# A nanobody against a Pseudomonas immunity protein

Target, an immunity protein from Pseudomonas: MSYLESVIINEPIADVLTAFIPRVPYQTIDYLYVQFKFEVIANGELIEVYKQLFKDGVFVKNEKGQPMKGPNWSVPDFVTLNKYRADTLDTPSNPV

Starting nanobody, numbered sequentially along the chain: EVQLVESGGGLVQAGGSLRLSCVASGILVSTNGLAWYRQPPGNERDWVATIVLKGPNYADSVKGRFTVSRDNAKNTLYLQMNSLEPEDTATYYCWDMDSFIWGQGTLVTVSS

Co-folded model of the target and the binder:
């Protein structure tokens, strides 16, 4: 099972979106759910959670309407714990 | 250790073409989600293209002009940029979705 497949199947939708947005466009995350957990798309769950993350201050929009990290954004645990990366002993230190 | 090294940037006249390379180590370009971003001078990084599973997605501003591809034998991600415009001037970065690692960037300057 690939890294992205494992993340999509096992992690909460909110954590997936928080980890990858704003770096990855929404349609890429949508596509991954279509491939690995289609019920999230079919039930309208992805878009509902995405909208809630803006309401919660996890994301804000810039002047161009693009999502940015909001004041309540924090890195999800699956990223900092390297939960699905077997070959890495250290978390990358790049800013999220 | 994951490393991404971009190259192929430079000065080009409007209407010209460039191909950028992102050579990866510590990951497999064949299996990872990968993206290209660009940062115009004095601006934020903008998404350019993503390639996962089935094939690439593009920002509307580059669709039809830019093409992302993989060379699995060389563990390299490419960005072919055609019909370049001055608005394409930026530092271009590759990003690995699985590790969250950025490359150092390569500068593209498009003169009119």
């Amino acid at each position: 099972m690939s890294y992205l497949e494992s993340v999509i199947i096992n992690e909460p939708i909110a954590d997936v979106l928080t980890a990858f947005i704003p770096r990855v466009p929404y349609q890429t995350i949508d596509y991954l759910y279509v491939q690995f957990k289609f019920e999230v798309i079919a039930n309208g769950e992805l878009i509902e959670v995405y909208k809630q993350l803006f309401k919660d201050g996890v994301f804000v929009k810039n002047e161009k309407g693009q999502p940015m990290k909001g004041p309540n954004w924090s890195v999800p645990d699956f990223v900092t714990l390297n939960k699905y990366r077997a070959d890495t002993l250290d978390t990358p230190s790049n800013p999220v | 250790e994951v490393q991404l090294v971009e190259s192929g940037g430079g000065l080009v006249q409007a209407g010209g073409s460039l191909r950028l390379s992102c050579v990866a180590s510590g990951i497999l370009v064949s299996t990872n989600g990968l993206a290209w971003y660009r940062q115009p001078p004095g601006n934020e990084r903008d998404w350019v293209a993503t390639i996962v599973l089935k094939g690439p997605n593009y920002a509307d501003s580059v669709k039809g002009r830019f093409t992302v591809s993989r060379d699995n034998a060389k563990n390299t991600l490419y960005l072919q940029m055609n019909s370049l415009e001055p608005e394409d001037t930026a530092t271009y970065y590759c990003w690995d979705m699985d590790s969250f690692i950025w490359g150092q960037g390569t500068l593209v300057t498009v003169s009119s």

All structures and outcomes here came from computation, and no affinity was measured.

## CDR2 and the target's helical face

The L53K, S99R variant was built from the starting design and was predicted to be the weaker binder. In CDR2, L53 had rested against target Y31, Q35 and F36, while S99 in CDR3 had only grazed target R85. The candidate could not be placed reliably on the target. Lysine may suit that largely aromatic patch poorly, and arginine may repel R85, but neither change was tested alone.

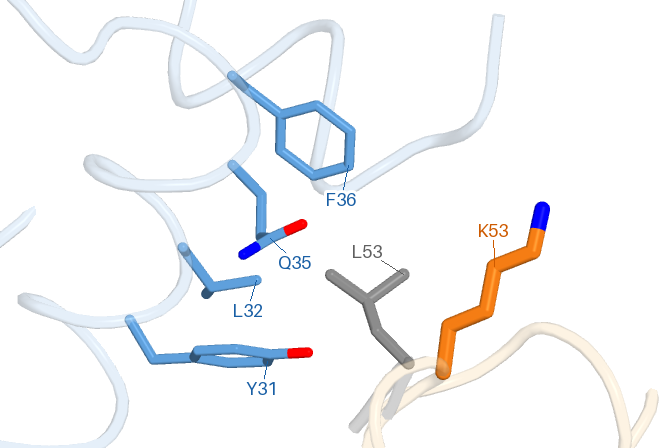
L53K near target Y31, L32, Q35 and F36, with the variant laid onto the earlier pose (old side chain gray, new one orange, target residues blue). Throughout, dashed lines are the polar contacts of just the one model drawn; the text counts only contacts that most of the models share.

With T50Q in CDR2, predicted affinity for the target fell. T50 had sat against target T28, and with glutamine there the binding mode became uncertain. The longer side chain may not have fitted a space that suited compact threonine.

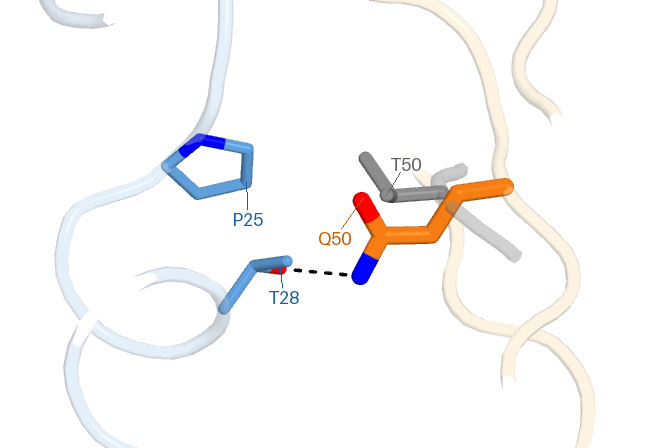
T50Q with target P25 and T28.

Carrying N57S, the binder was expected to bind about as before, so the starting design remained the running best. N57, in CDR2, had brushed target Q27 and T28, and serine brushed P25 and T28. Neither small polar residue seemed to contribute much.

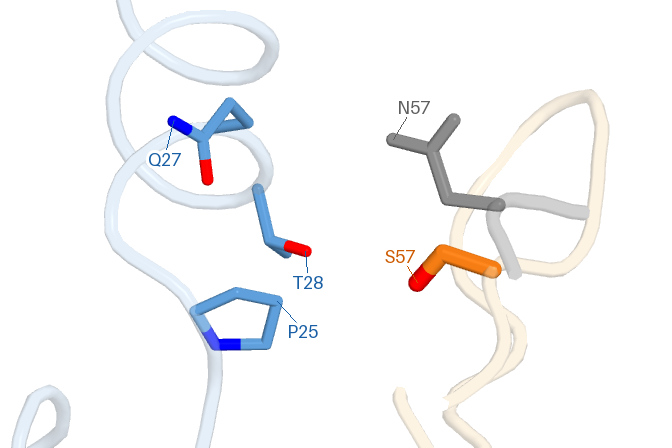
N57S beside target P25, Q27 and T28.

## CDR3 near target Y3 and R85

The D98E variant's predicted affinity was higher, and it became the running best. D98 had leaned on target Y3, and glutamate kept that contact while also reaching target R85. Its extra methylene plausibly brought the negative charge closer to the arginine, although no salt bridge was modelled. Nearby, binder W95 lost contact with target V24.

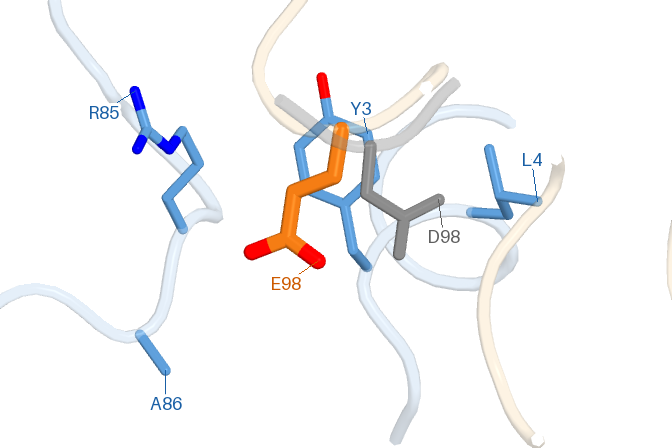
D98E among target Y3, L4, R85 and A86.

Built from that design, the E98I variant was a far weaker binder in the prediction and was set aside. Where glutamate had touched target Y3 and R85, isoleucine left no dependable model of the complex. A branched, uncharged side chain presumably could not replace a flexible acid beside an arginine.

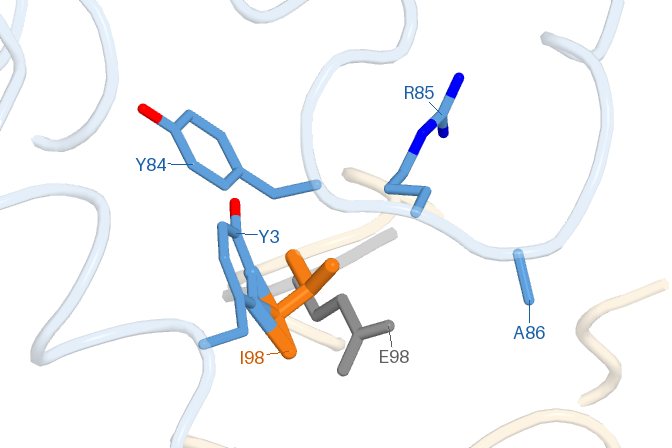
E98I with target Y3, Y84, R85 and A86.

## CDR2 positions 55 and 57, and CDR3 position 100

When the binder carried G55L, its computed affinity rose sharply, and the change was carried forward. Glycine at this CDR2 position had scarcely met target Y31, whereas leucine settled against it. Binder M97 also gained contact with target T28. Covering the tyrosine with a nonpolar side chain probably accounted for much of the gain.

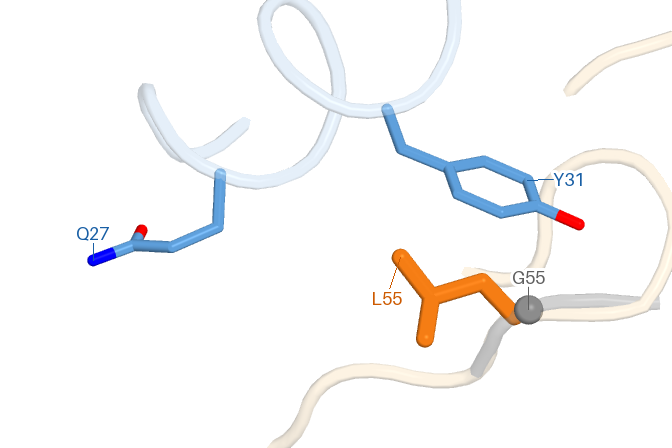
G55L next to target Q27 and Y31.

With N57L and F100W together, the binder was predicted to bind more readily, and this candidate became the running best. N57 had by then been resting on target P25, and leucine extended the contact to Q27 and T28. In CDR3, tryptophan kept phenylalanine's contacts with target A19, F20, V79 and P95 and added V75, consistent with a larger ring filling a hydrophobic hollow. Binder K54 also gained a backbone hydrogen bond to target Y31. The two changes' contributions could not be separated.

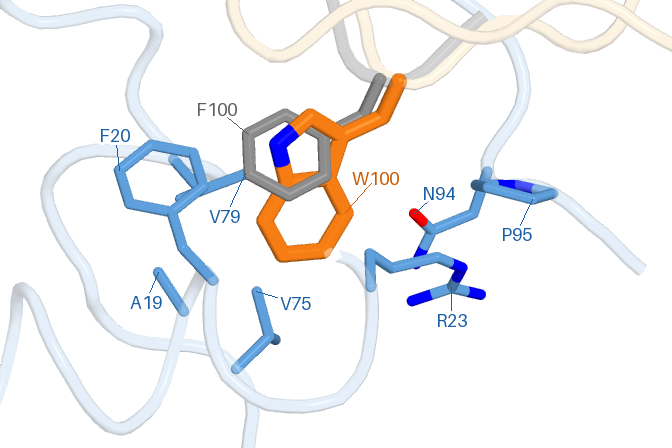
F100W amid target A19, F20, R23, V75, V79, N94 and P95.

## CDR1

The G26L variant's modelled affinity was far lower than that of the running best. Neither residue at this CDR1 position touched the target steadily, so the effect was apparently indirect. Binder T31 lost target S2, V52 lost target Y31, and the K54 hydrogen bond disappeared. New contacts from binder W95 to target F20 and E98 to L4, plus a hydrogen bond from W100 to Y3, did not compensate. Glycine may permit a loop shape that leucine cannot easily adopt.

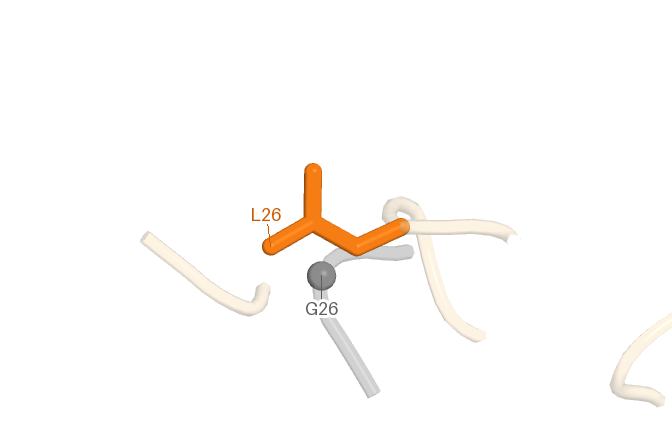
G26L, with the old binder laid onto the new pose and no target residue close enough to draw.

The N32H variant, built from the same running best, was predicted to be much the weaker binder. N32 had lightly touched target L4, but histidine made no lasting contact. Binder T31 again lost target S2, and both V52 and the K54 backbone let go of target Y31. The bulkier ring may have disturbed how CDR1 and CDR2 sat together.

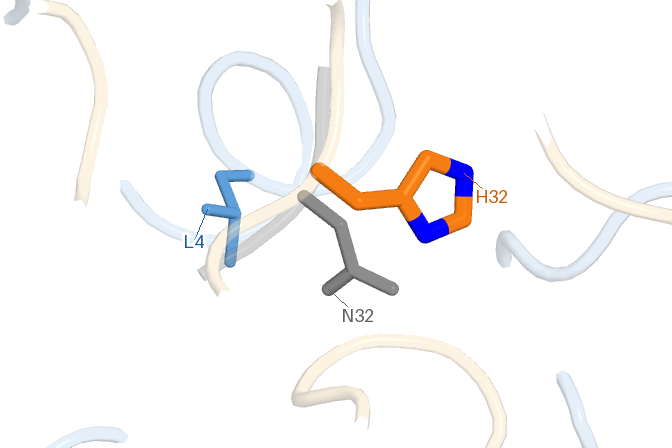
N32H near target L4.

## CDR2 position 52

With V52I, expected affinity fell. Isoleucine touched the same target residues as valine, T28, Y31 and L32, but neighbouring binder L53 lost target F36. The site seemed already full, so that one more carbon may have nudged the loop away.

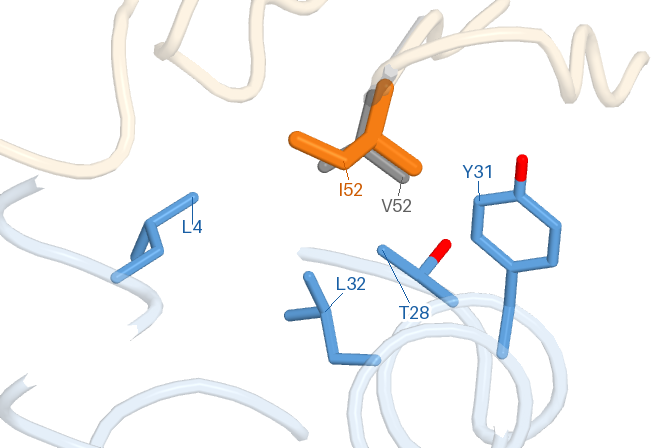
V52I with target L4, T28, Y31 and L32.

Given V52E, the binder was predicted to bind far less readily. Valine's snug position against target T28, Y31 and L32 gave way to a complex that could not be modelled with confidence. Glutamate was longer as well as charged, and burying a carboxylate in this mostly nonpolar site would probably be costly.

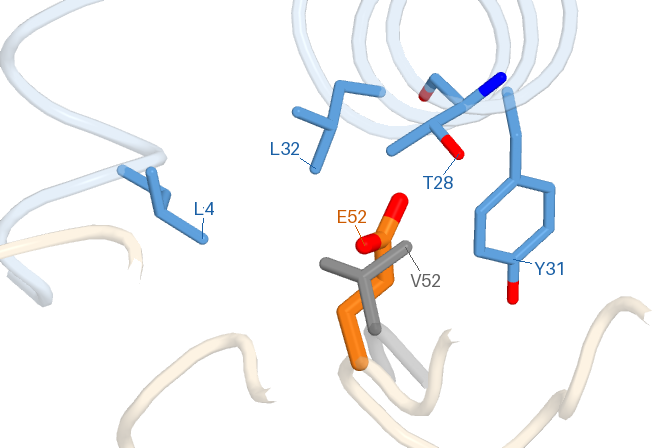
V52E with target L4, T28, Y31 and L32.

## CDR1 and CDR3 around target Y3, L4 and F20

For the N32M, E98T variant, computed affinity was far below that of the running best. Methionine lost asparagine's light touch on target L4, and threonine kept target Y3 but no longer reached R85. Binder L53 gained target L32, yet the links from T31 to target S2 and from V52 and K54 to target Y31 were gone. Either change could have been responsible.

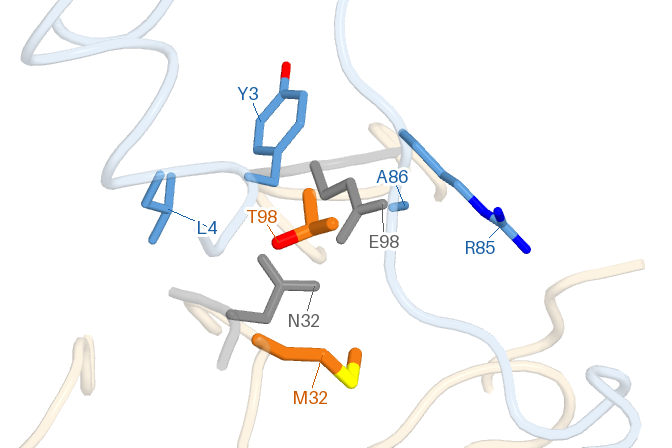
E98T and N32M with target Y3, L4, R85 and A86.

The N32R variant was also built from the running best, and it was modelled as a far weaker binder. Arginine found no steady partner in place of target L4, and the same T31, V52 and K54 contacts vanished as with histidine. That such different side chains behaved alike pointed to size, or to the loss of asparagine's own role in the loop, more than to charge.

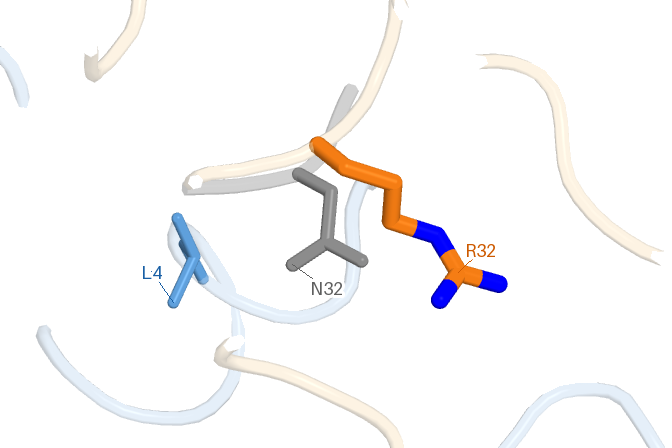
N32R near target L4.

When the binder carried G26Y and M97I, predicted affinity dropped steeply. Tyrosine, like glycine, stayed clear of the target. Isoleucine kept methionine's contacts with target L4, F20 and V24 but lost T28. The binder shifted, bringing W95 onto target V24 and W100 onto R23, while giving up the K54 hydrogen bond and the contacts of L57 with P25 and E98 with R85. Since replacing G26 had been harmful on its own, the cost of M97I remained unclear.

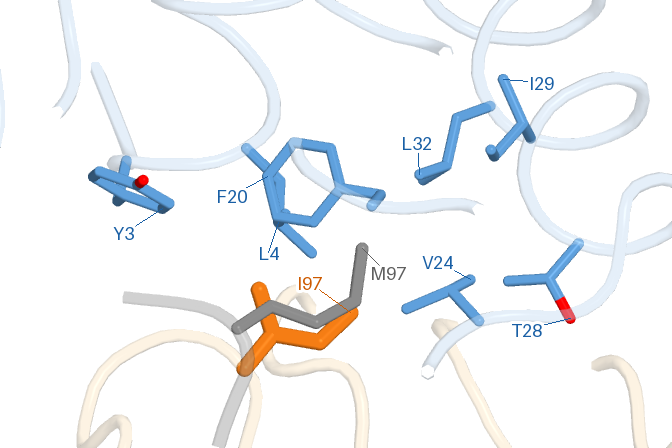
M97I among target Y3, L4, F20, V24, T28, I29 and L32.

With W95D and E98L in CDR3, the binder was expected to bind much less readily. W95 had lain against target R23, and aspartate formed a salt bridge with it instead. Binder D96 and M97 added backbone hydrogen bonds to R23, and W100 touched it too. Leucine at 98 kept target Y3 and traded R85 for L4 and F20. Meanwhile the K54 hydrogen bond went, L57 lost target P25 and W100 lost V75. The new polar contacts apparently did not repay these losses, though neither change was isolated.

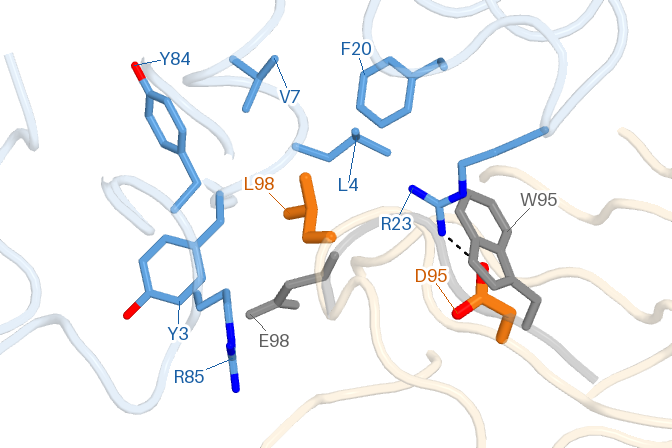
E98L and W95D with target Y3, L4, V7, F20, R23, Y84 and R85.

## The loops across the interface

The L53V, I101L variant's predicted affinity was lower than that of the running best. Valine kept target Y31 but fell short of Q35 and F36, which leucine had reached. In CDR3, I101 had grazed target S93, and leucine lay against P92 instead. The shortened side chain at 53 was a plausible cause, but the pairing left that unproven.

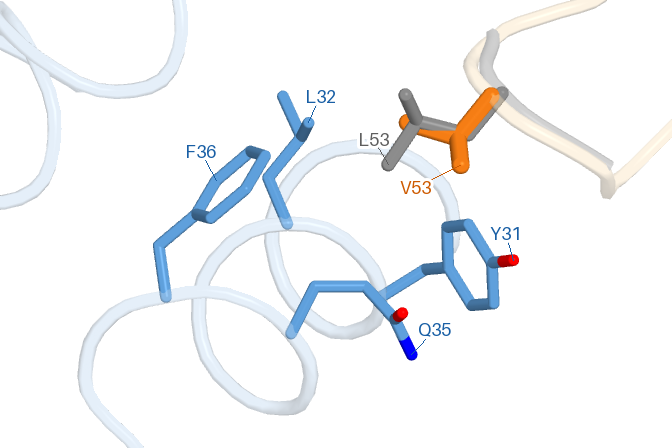
L53V beside target Y31, L32, Q35 and F36.

Built from the running best, the N32Y variant was by far the weaker binder in the prediction. Tyrosine did not keep the slight contact with target L4. Binder T31 lost target S2, K54 lost its hydrogen bond, and framework W102 lost target R23. Like the other replacements tried here, tyrosine was larger than asparagine, which again suggested a tight spot.

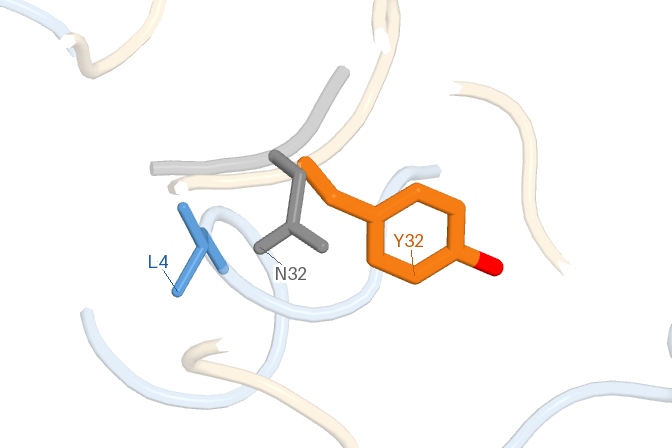
N32Y near target L4.

With E98V and S99T, modelled affinity fell a long way. Valine touched target Y3 and L4 but not R85, and threonine skimmed target A86 where serine had skimmed R85 and P92. Binder T31, V52 and M97 lost target S2, Y31 and T28, respectively. The result fitted a preference for an acid at 98, although S99T may have contributed.

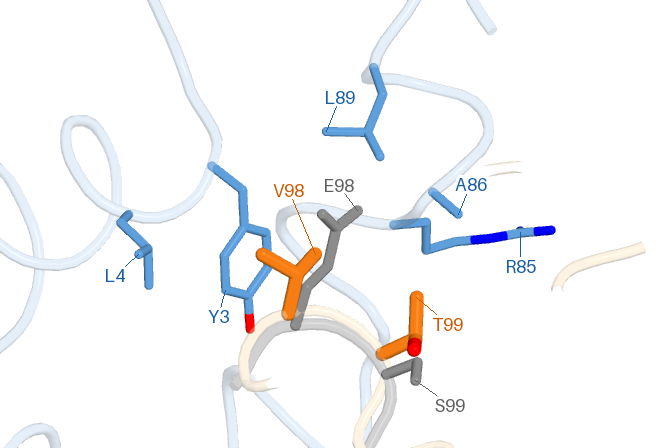
E98V and S99T with target Y3, L4, R85, A86 and L89.

Carrying S99A and I101L, the binder was predicted to bind far less readily. S99 had been only marginally in touch with target R85 and P92, as had I101 with S93, and neither replacement held a steady contact. Binder Y37 gained a hydrogen bond to the backbone of target P22, W95 met F20 and W100 met W73. However, V52 and K54 lost target Y31, and M97 lost T28. The faint contacts at the changed positions did not explain so large a drop.

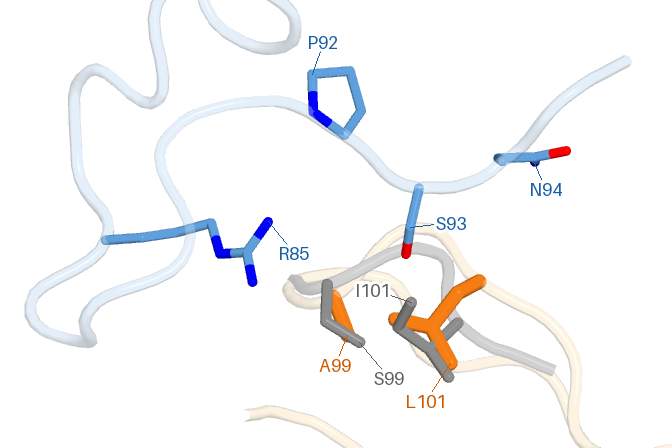
S99A and I101L with target R85, P92, S93 and N94.

## The complex as a whole

The best design overall carried G55L, N57L, D98E and F100W. It had a confidently modelled interface and was predicted to bind far better than the start.

Final sequence: EVQLVESGGGLVQAGGSLRLSCVASGILVSTNGLAWYRQPPGNERDWVATIVLKLPLYADSVKGRFTVSRDNAKNTLYLQMNSLEPEDTATYYCWDMESWIWGQGTLVTVSS

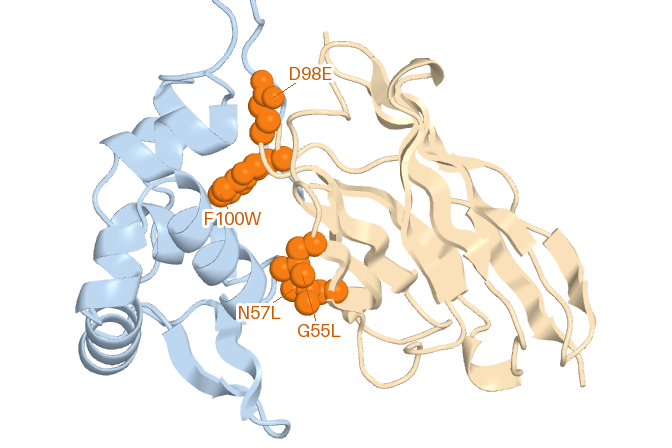
The whole final complex, with the target pale blue, the binder pale orange and the side chains that differ from the start as orange spheres.

## What this target wants

The predictions favored aliphatic CDR2 side chains along the target's helical face: V52 against T28, Y31 and L32, L53 reaching Q35 and F36, L55 on Y31, and L57 across P25, Q27 and T28. Binder K54's backbone hydrogen bond to target Y31 disappeared in many of the poorest candidates.

In CDR3, they favored a flexible hydrophobic M97 against target L4, F20, V24 and T28, an acid long enough to reach R85 at 98, and a large aromatic at 100 among A19, F20, V75, V79 and P95. Support for L57 and W100 came only as a pair. Binder Y37, W95 and W102 surrounded target R23, and W47 lay on P25.

The predictions disfavored enlarging binder T50 or V52, putting charge at 52, and replacing E98 with an uncharged residue. They also favored leaving G26 and N32 alone: these CDR1 residues had little or no contact with the target, yet every candidate that replaced one was predicted to bind far more weakly.